The target is the ABC protein of an Enterococcus ABC superfamily ATP binding cassette transporter.

Target sequence: MNQHDSLISFSGFTVLIGSKAEQQVIFTEIKAQLLASERTDLMIVQKNWPFFPYLNLKEQVFLDIPEKQKKAKQEQAQDKLMIDSSLLKKSVSELSTYERIKLQLMHAILADKNKLIIEDPIDDLSIIEIQDLLTNLCDLVNDHSFSILLLTHDLSIAESPYVTDCKEAS

Starting minibinder: MSSSSSSSRSEELEEFIEEIMEELEEEYGEFSPLIAEALYAFFEELIFYFSPKNLLKQFRRAKKNDDKFERFIEHIEEYAEELEKQ

In silico complex, binder last:
Amino acid sequence: MNQHDSLISFSGFTVLIGSKAEQQVIFTEIKAQLLASERTDLMIVQKNWPFFPYLNLKEQVFLDIPEKQKKAKQEQAQDKLMIDSSLLKKSVSELSTYERIKLQLMHAILADKNKLIIEDPIDDLSIIEIQDLLTNLCDLVNDHSFSILLLTHDLSIAESPYVTDCKEAS
Amino acid sequence: MSSSSSSSRSEELEEFIEEIMEELEEEYGEFSPLIAEALYAFFEELIFYFSPKNLLKQFRRAKKNDDKFERFIEHIEEYAEELEKQ
């Protein structure tokens, strides 16, 4: 029985602080716990979102979304995340890291996946993008009943007034 | 005989991969173990986001279209190449 029995059980806006090497080990363990679980309400958010090679971005973002719900949920998610429809028309190779993260957040809203575990994104985002991301995550927690576990090596993120709880990898 | 499937994600993935491999082997014959491993690795990443039912549907749609199936197989071969580097 490992000492990290439930890395996939968290509430509010929780930050897990660790070195980059510790974060890689923990993210691997998180994936293992998800594979062993029956949970369907939890989604990971990775810097590199795997894609079906023959689907365009919109088709992948809307995969698993019932047709009757698409229009209303699309408008809500795009407004919330400030996603312009032109983003959905880009090719995968044109996406920035932050755009990949936003599309995954969009999918989570559409698919009612209200528990998110987010791979440490900090080294690949600008300061403005980090501030925008933290604001969006806070709003999802406070206004839409999301629970979020954000992995990071940056202690200043843990000091944000939006963070509910902070855990250390070791 | 519907089981209300309280199955783990890994159990669903194993069943899904088994079904895909049976369909591919019936049509195309035996695959190398590396290609089977690459299929597993590819779909293992996607199951964190999408249901096995819809992944199977997408796979079957790709099989019906020669261009899509060629692109899918090329992508799996790229995955296999990356696995060999590990």

All structures here are computer models, and every effect on binding is predicted from them, not measured.

## Mutant 1

S7K+E44P+S51T is made on the starting design, the first template. Binder S7 grazes target S37 and E38, E44 rests on target L35, and S51 hydrogen-bonds to target D64. The mutant is predicted to weaken binding. P44 leaves L35, and T51 keeps only its backbone bond to D64. Proline may also distort helix 2.

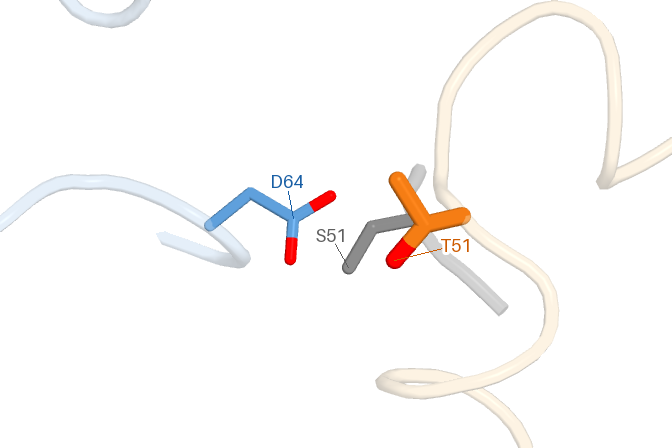
S51T beside target D64, with the old side chain gray, the new one orange and target residues blue. Dashes in these pictures mark polar contacts in a single prediction; some don't hold up in repeat predictions, and the text doesn't count them.

## Mutant 2

Y49L+F72M replaces binder Y49, which packs against target M43, I44, W49 and P50 and hydrogen-bonds to Q46, Q104 and H107, and binder F72, which lies on target Y54. Against the template, predicted binding is much weaker. L49 retains M43 and P50, but only its backbone hydrogen-bonds, to target K113. M72 holds Y54 and adds P53, so position 49 is the likelier cause.

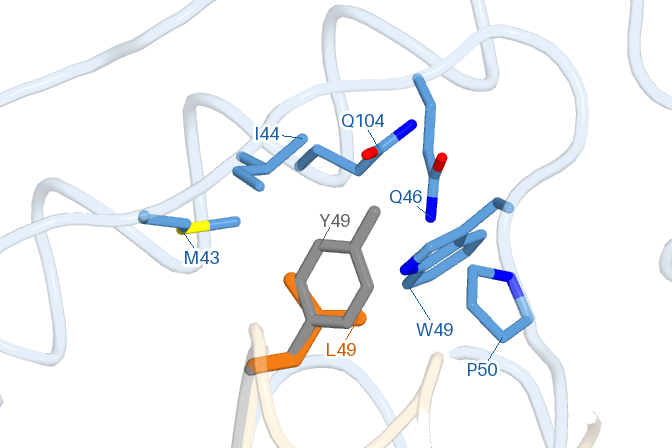
Y49L with target M43, I44, Q46, W49, P50 and Q104.

## Mutant 3

F43W+I47V+F48Y alters helix 2, where F43 meets target F52, I47 meets target L35, and F48 sits among target K31, L34, L35 and I44. Computed affinity declines. W43 and V47 only brush their partners, and Y48 loses L34, suggesting a poorer fit to these hydrophobic surfaces.

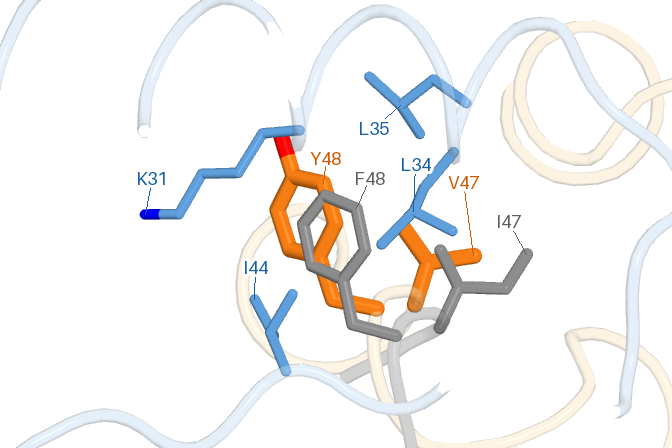
F48Y and I47V with target K31, L34, L35 and I44.

## Mutant 4

In I47T+F50Q+K68S, the old residues touch target L35 (I47), Q60, L63, D64 and H107 (F50), and Y54 (K68). The short version: likely much worse binding. T47 hardly reaches L35 and Q50 keeps only L63, while S68 still meets Y54. Trading hydrophobic side chains for polar ones probably costs buried surface.

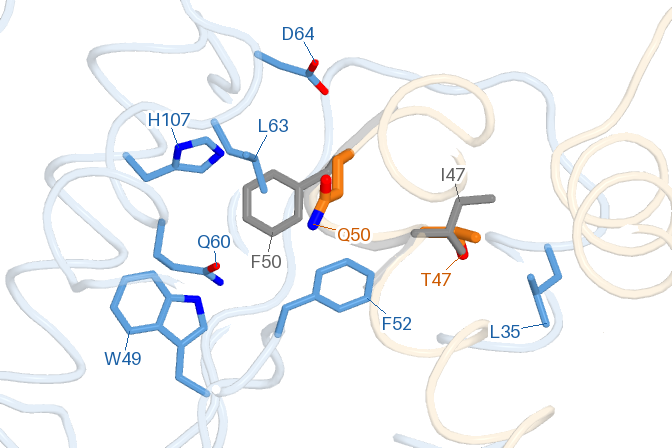
F50Q and I47T with target L35, Q60, L63, D64 and H107.

## Mutant 5

R9E+Q58M changes binder R9, which packs on target L35 and hydrogen-bonds to the backbone of L35, S37 and R39, and binder Q58, which contacts target F52, Y54, L55 and L63. This binder is predicted to stick far worse than the template. M58 preserves its contacts, but E9 has no stable ones. Repulsion from target E38 is a possible reason.

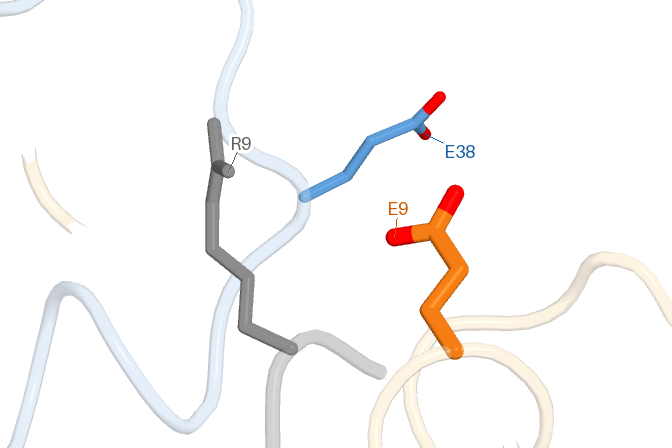
R9E near target E38, with the old binder overlaid on the new pose.

## Mutant 6

F43V+Y49I+Q58Y replaces binder F43 and Q58, both on target F52, and Y49, on the patch around target M43 and I44. It is predicted to weaken binding sharply. The model finds no reliable placement for the binder, so contacts cannot explain the loss.

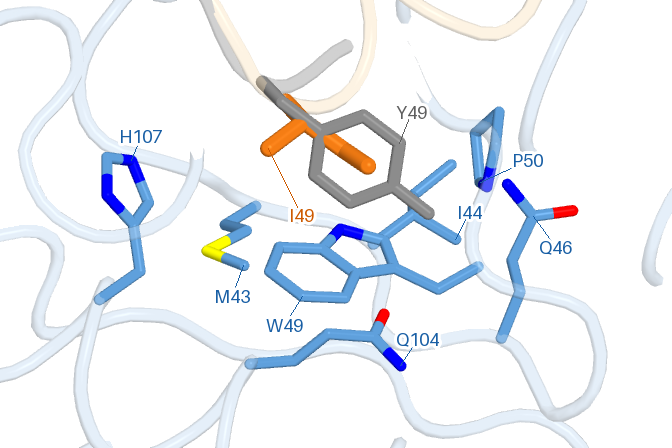
Y49I with target M43, I44, Q46, W49, P50, Q104 and H107.

## Mutant 7

S7A+E44M+L46F involves binder S7, at the edge of the interface, E44, on target L35, and L46, on target P50 and F52. Predicted binding is about equivalent to the template's, and the template stays. M44 keeps L35 and F46 adds target F51. Binder K68 gains a salt bridge to target E59 while binder E45 loses its bridge to target K31, so gains and losses may cancel.

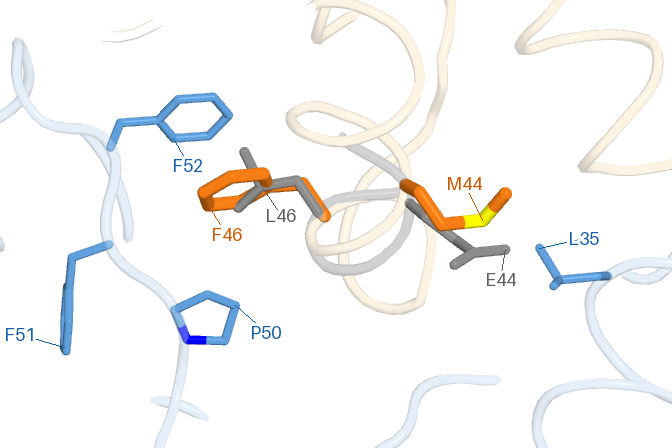
L46F and E44M with target L35, P50, F51 and F52.

## Mutant 8

S7K+R71E+F72H combines a change at peripheral S7 with changes in helix 4, where R71 skims target P53 and Y54 and F72 packs on Y54. Modelled affinity falls. H72 stays on Y54, but E71 disengages and binder Q58 loses its backbone bond to Y54. This nonpolar target loop may disfavor the more polar pair.

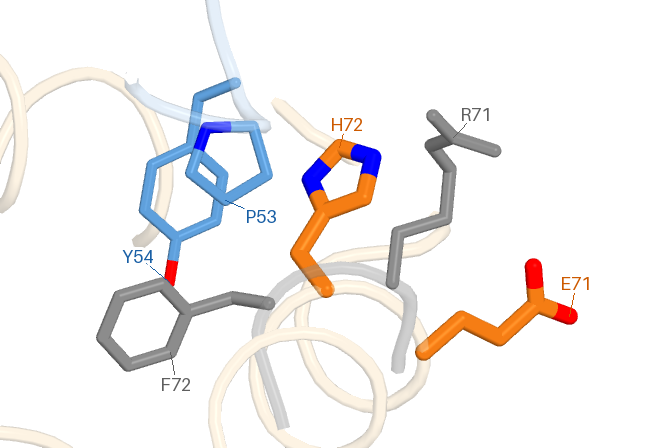
F72H and R71E with target P53 and Y54.

## Mutant 9

S7G+F59A trims binder residues that only lightly touch the target, S7 at S37 and E38 and F59 at Y54. In short, binding is likely worse. A59 gains a backbone bond to Y54, but G7 detaches, binder S8 leaves target A36, and binder R9 leaves target L35. Glycine's flexibility may loosen this segment.

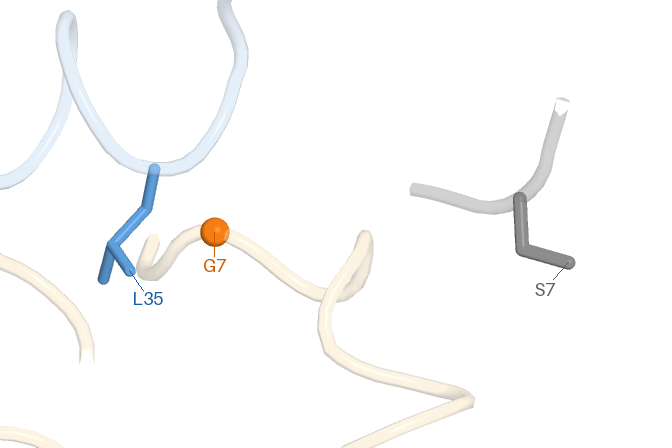
S7G near target L35, with the old binder overlaid on the new pose.

## Mutant 10

S8K+Y49H+F50G replaces binder S8, on target A36, and the aromatic pair Y49 and F50, which spans target M43, I44, P50, L63 and H107. The mutant is expected to hold the target far less well than the template. K8 only grazes target E38, H49 keeps just P50, and G50 barely reaches target D64. Losing so much central packing is a plausible cause.

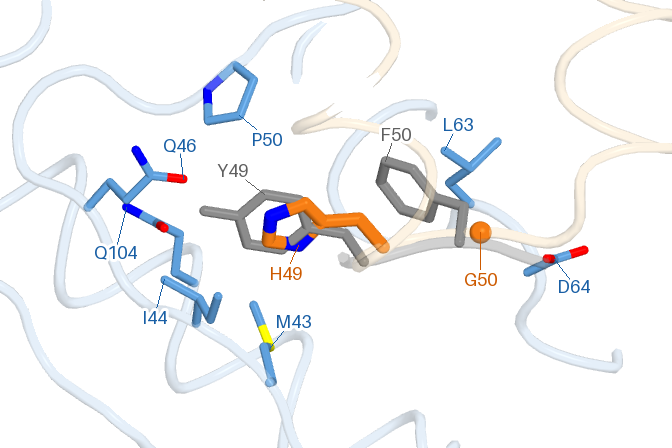
Y49H and F50G with target M43, I44, Q46, P50, L63, D64 and Q104.

## Mutant 11

R9F+F42W changes binder R9, along target L35 to R39, and binder F42, on target F52. It weakens predicted binding. W42 adds target P53, and F9 keeps the backbone pairing with L35 and S37. A phenyl ring cannot donate a hydrogen bond to the R39 backbone, however, and binder N54 also loses its bond to target D64. Either loss could matter.

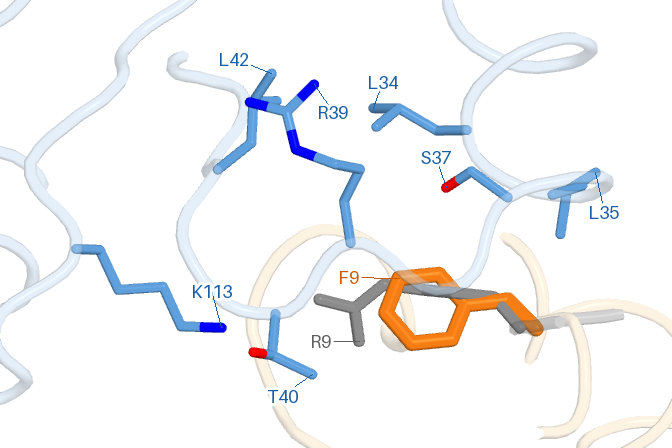
R9F with target L34, L35, S37, R39 and K113.

## Mutant 12

R9K+D66P+R71I replaces binder R9, whose charge lies close to target K113, D66, which has no lasting target contact, and R71, which skims target P53 and Y54. Predicted binding is stronger than the template's, and this mutant becomes the template. K9 keeps the bonds to target L35, S37 and R39 without the close approach to K113, I71 packs against P53 and Y54, and P66 stays off the interface. Less repulsion and better nonpolar packing may both contribute.

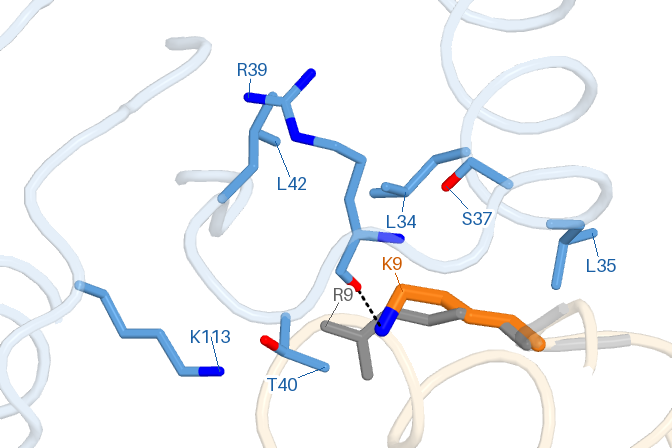
R9K with target L34, L35, S37, R39 and K113.

## Mutant 13

Y49N+N54T changes binder Y49, packed on target M43, I44, W49 and P50 and bonded to Q46 and Q104, and binder N54, bonded to target D64. Computed affinity improves, and both substitutions join the template. N49 keeps M43 and hydrogen-bonds to the I44 backbone, while its own backbone bonds to target K113. T54 holds D64 and adds target L63, and binder R61 forms a salt bridge with target E59. A well-placed amide may make up for the ring in a way that leucine, isoleucine and histidine do not, though T54 could share the credit.

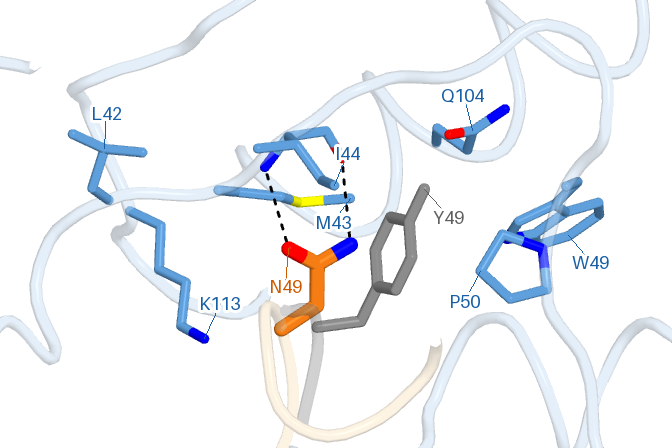
Y49N with target M43, I44, W49, P50, Q104 and K113.

## Mutant 14

E45F+K68W puts aromatics in place of binder E45, on target P50, and K68, on target Y54. The verdict is likely much worse binding. F45 adds target W49, but W68 loses Y54, binder S8 leaves target A36, and binder K9 loses its backbone pairing with target L35. The bulky rings may shift the binder's seating.

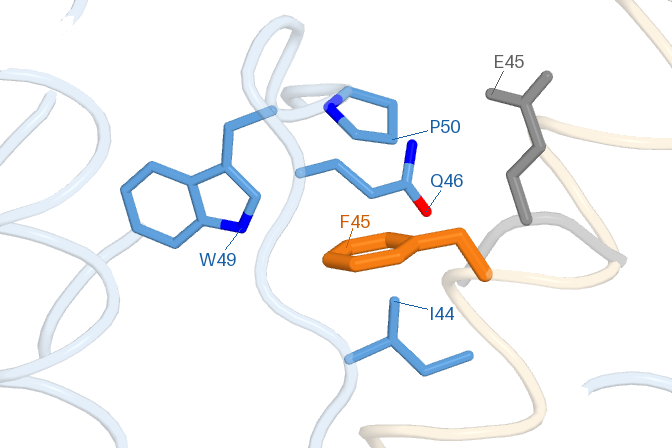
E45F with target I44, Q46, W49 and P50.

## Mutant 15

F48L+F50P+K68S alters binder F48, among target K31, L34, L35 and I44, F50, on target L63 and H107, and K68, on target Y54. This binder is predicted to stick worse than the template. L48 loses I44, P50 of the binder loses H107, and binder N49 comes off target M43, while S68 keeps Y54. Proline may reshape the loop after helix 2, but no substitution is isolated.

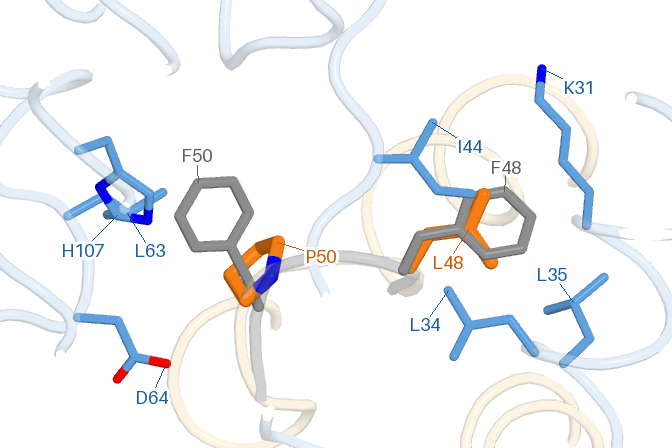
F48L and F50P with target K31, L34, L35, I44, L63, D64 and H107.

## Mutant 16

S8F+H75I replaces binder S8, against target A36, and H75, against target F51 and P53. It greatly weakens predicted binding. F8 spreads onto target S37 and E38, and I75 loses F51. These modest contact changes do not explain so large a drop.

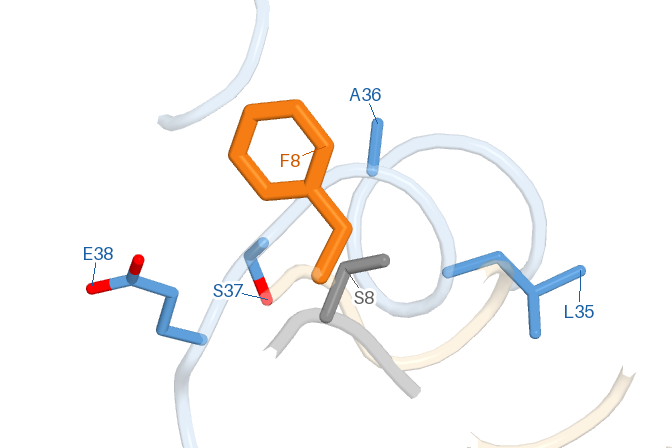
S8F with target L35, A36, S37 and E38.

## Mutant 17

F42S+S51D changes binder F42, on target P53, and S51, lightly touching target D64. Compared with the template, modelled binding is far weaker. S42 loses contact, D51 sets a carboxylate beside D64, and the salt bridge to target E59 passes from binder R61 to K68. Lost packing and charge repulsion are both plausible causes.

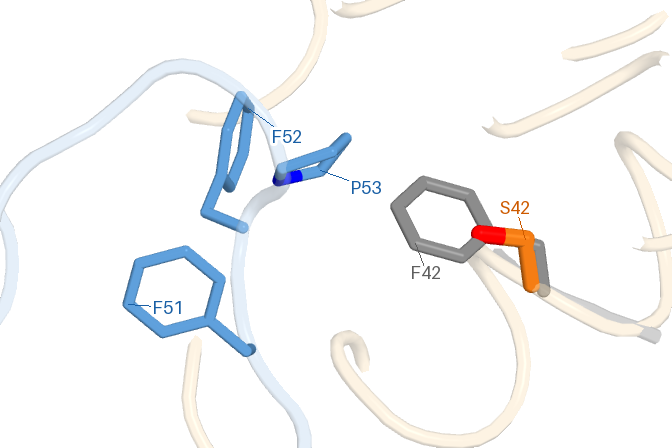
F42S with target F51, F52 and P53.

## Mutant 18

S7K+L46M+F48L changes binder S7, grazing target S37 and E38, L46, on target P50, F51 and F52, and F48, among target K31, L34, L35 and I44. Predicted affinity improves, and the substitutions are kept. K7 remains peripheral, M46 holds P50 and F52, and L48 retains all of F48's partners. Binder K9 gains target L34, F42 moves from target P53 to P50, and F43 regains target F52. The nonpolar face may settle better, but S7K and F48L also occur in losing mutants, so their value is uncertain.

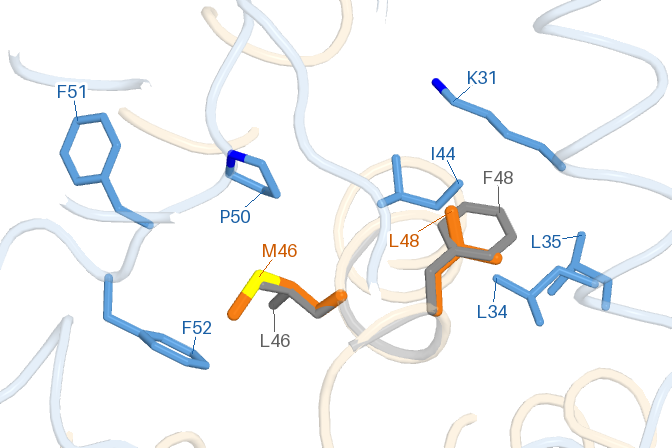
F48L and L46M with target K31, L34, L35, I44, P50, F51 and F52.

## The resulting design

Mutant 18 is the best overall. It carries S7K+R9K+L46M+F48L+Y49N+N54T+D66P+R71I, has a confidently modelled interface, and is predicted to bind far better than the starting design.

Final sequence: MSSSSSKSKSEELEEFIEEIMEELEEEYGEFSPLIAEALYAFFEEMILNFSPKTLLKQFRRAKKNPDKFEIFIEHIEEYAEELEKQ

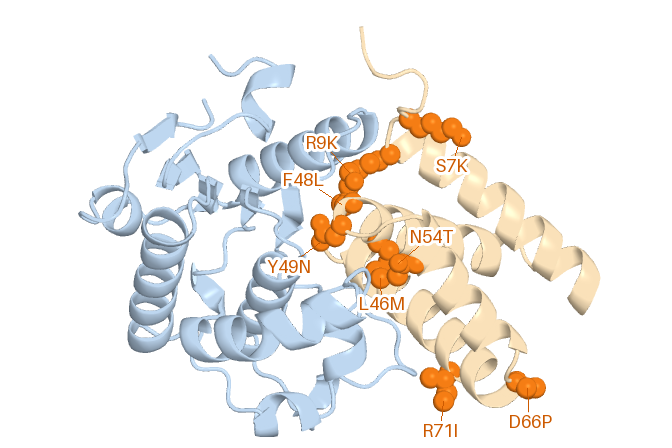
The final complex, with the target pale blue, the binder pale orange and side chains that differ from the start as orange spheres.

## What the target favors

Every mutant combines substitutions, so these preferences are inferences. The predictions favor a broad, mostly hydrophobic cover for the target's P50 to Y54 loop, supplied by binder F42, F43, M46, L55, I71 and F72, with Q58 and H75 alongside. They also favor leucine or phenylalanine at binder 48 against target L34, L35 and I44, and phenylalanine at binder 50 against target L63 and H107.

Polar positions appear to need a precise fit. At binder 9, the favored residue is lysine, which reaches the target R39 backbone while the binder's main chain pairs with L35 and S37. At binder 49, it is asparagine, bonded to the target I44 backbone, with tyrosine also workable. Small, neutral hydroxyl residues, binder S51 and T54, suit target D64.

The predictions argue against mutants that put acids at binder 9, 51 or 71, large side chains at 8, glycine at 7 or proline at 44. They also disfavor those with leucine, isoleucine or histidine at 49, and every tested replacement of binder F42, F43, I47, F50 or K68.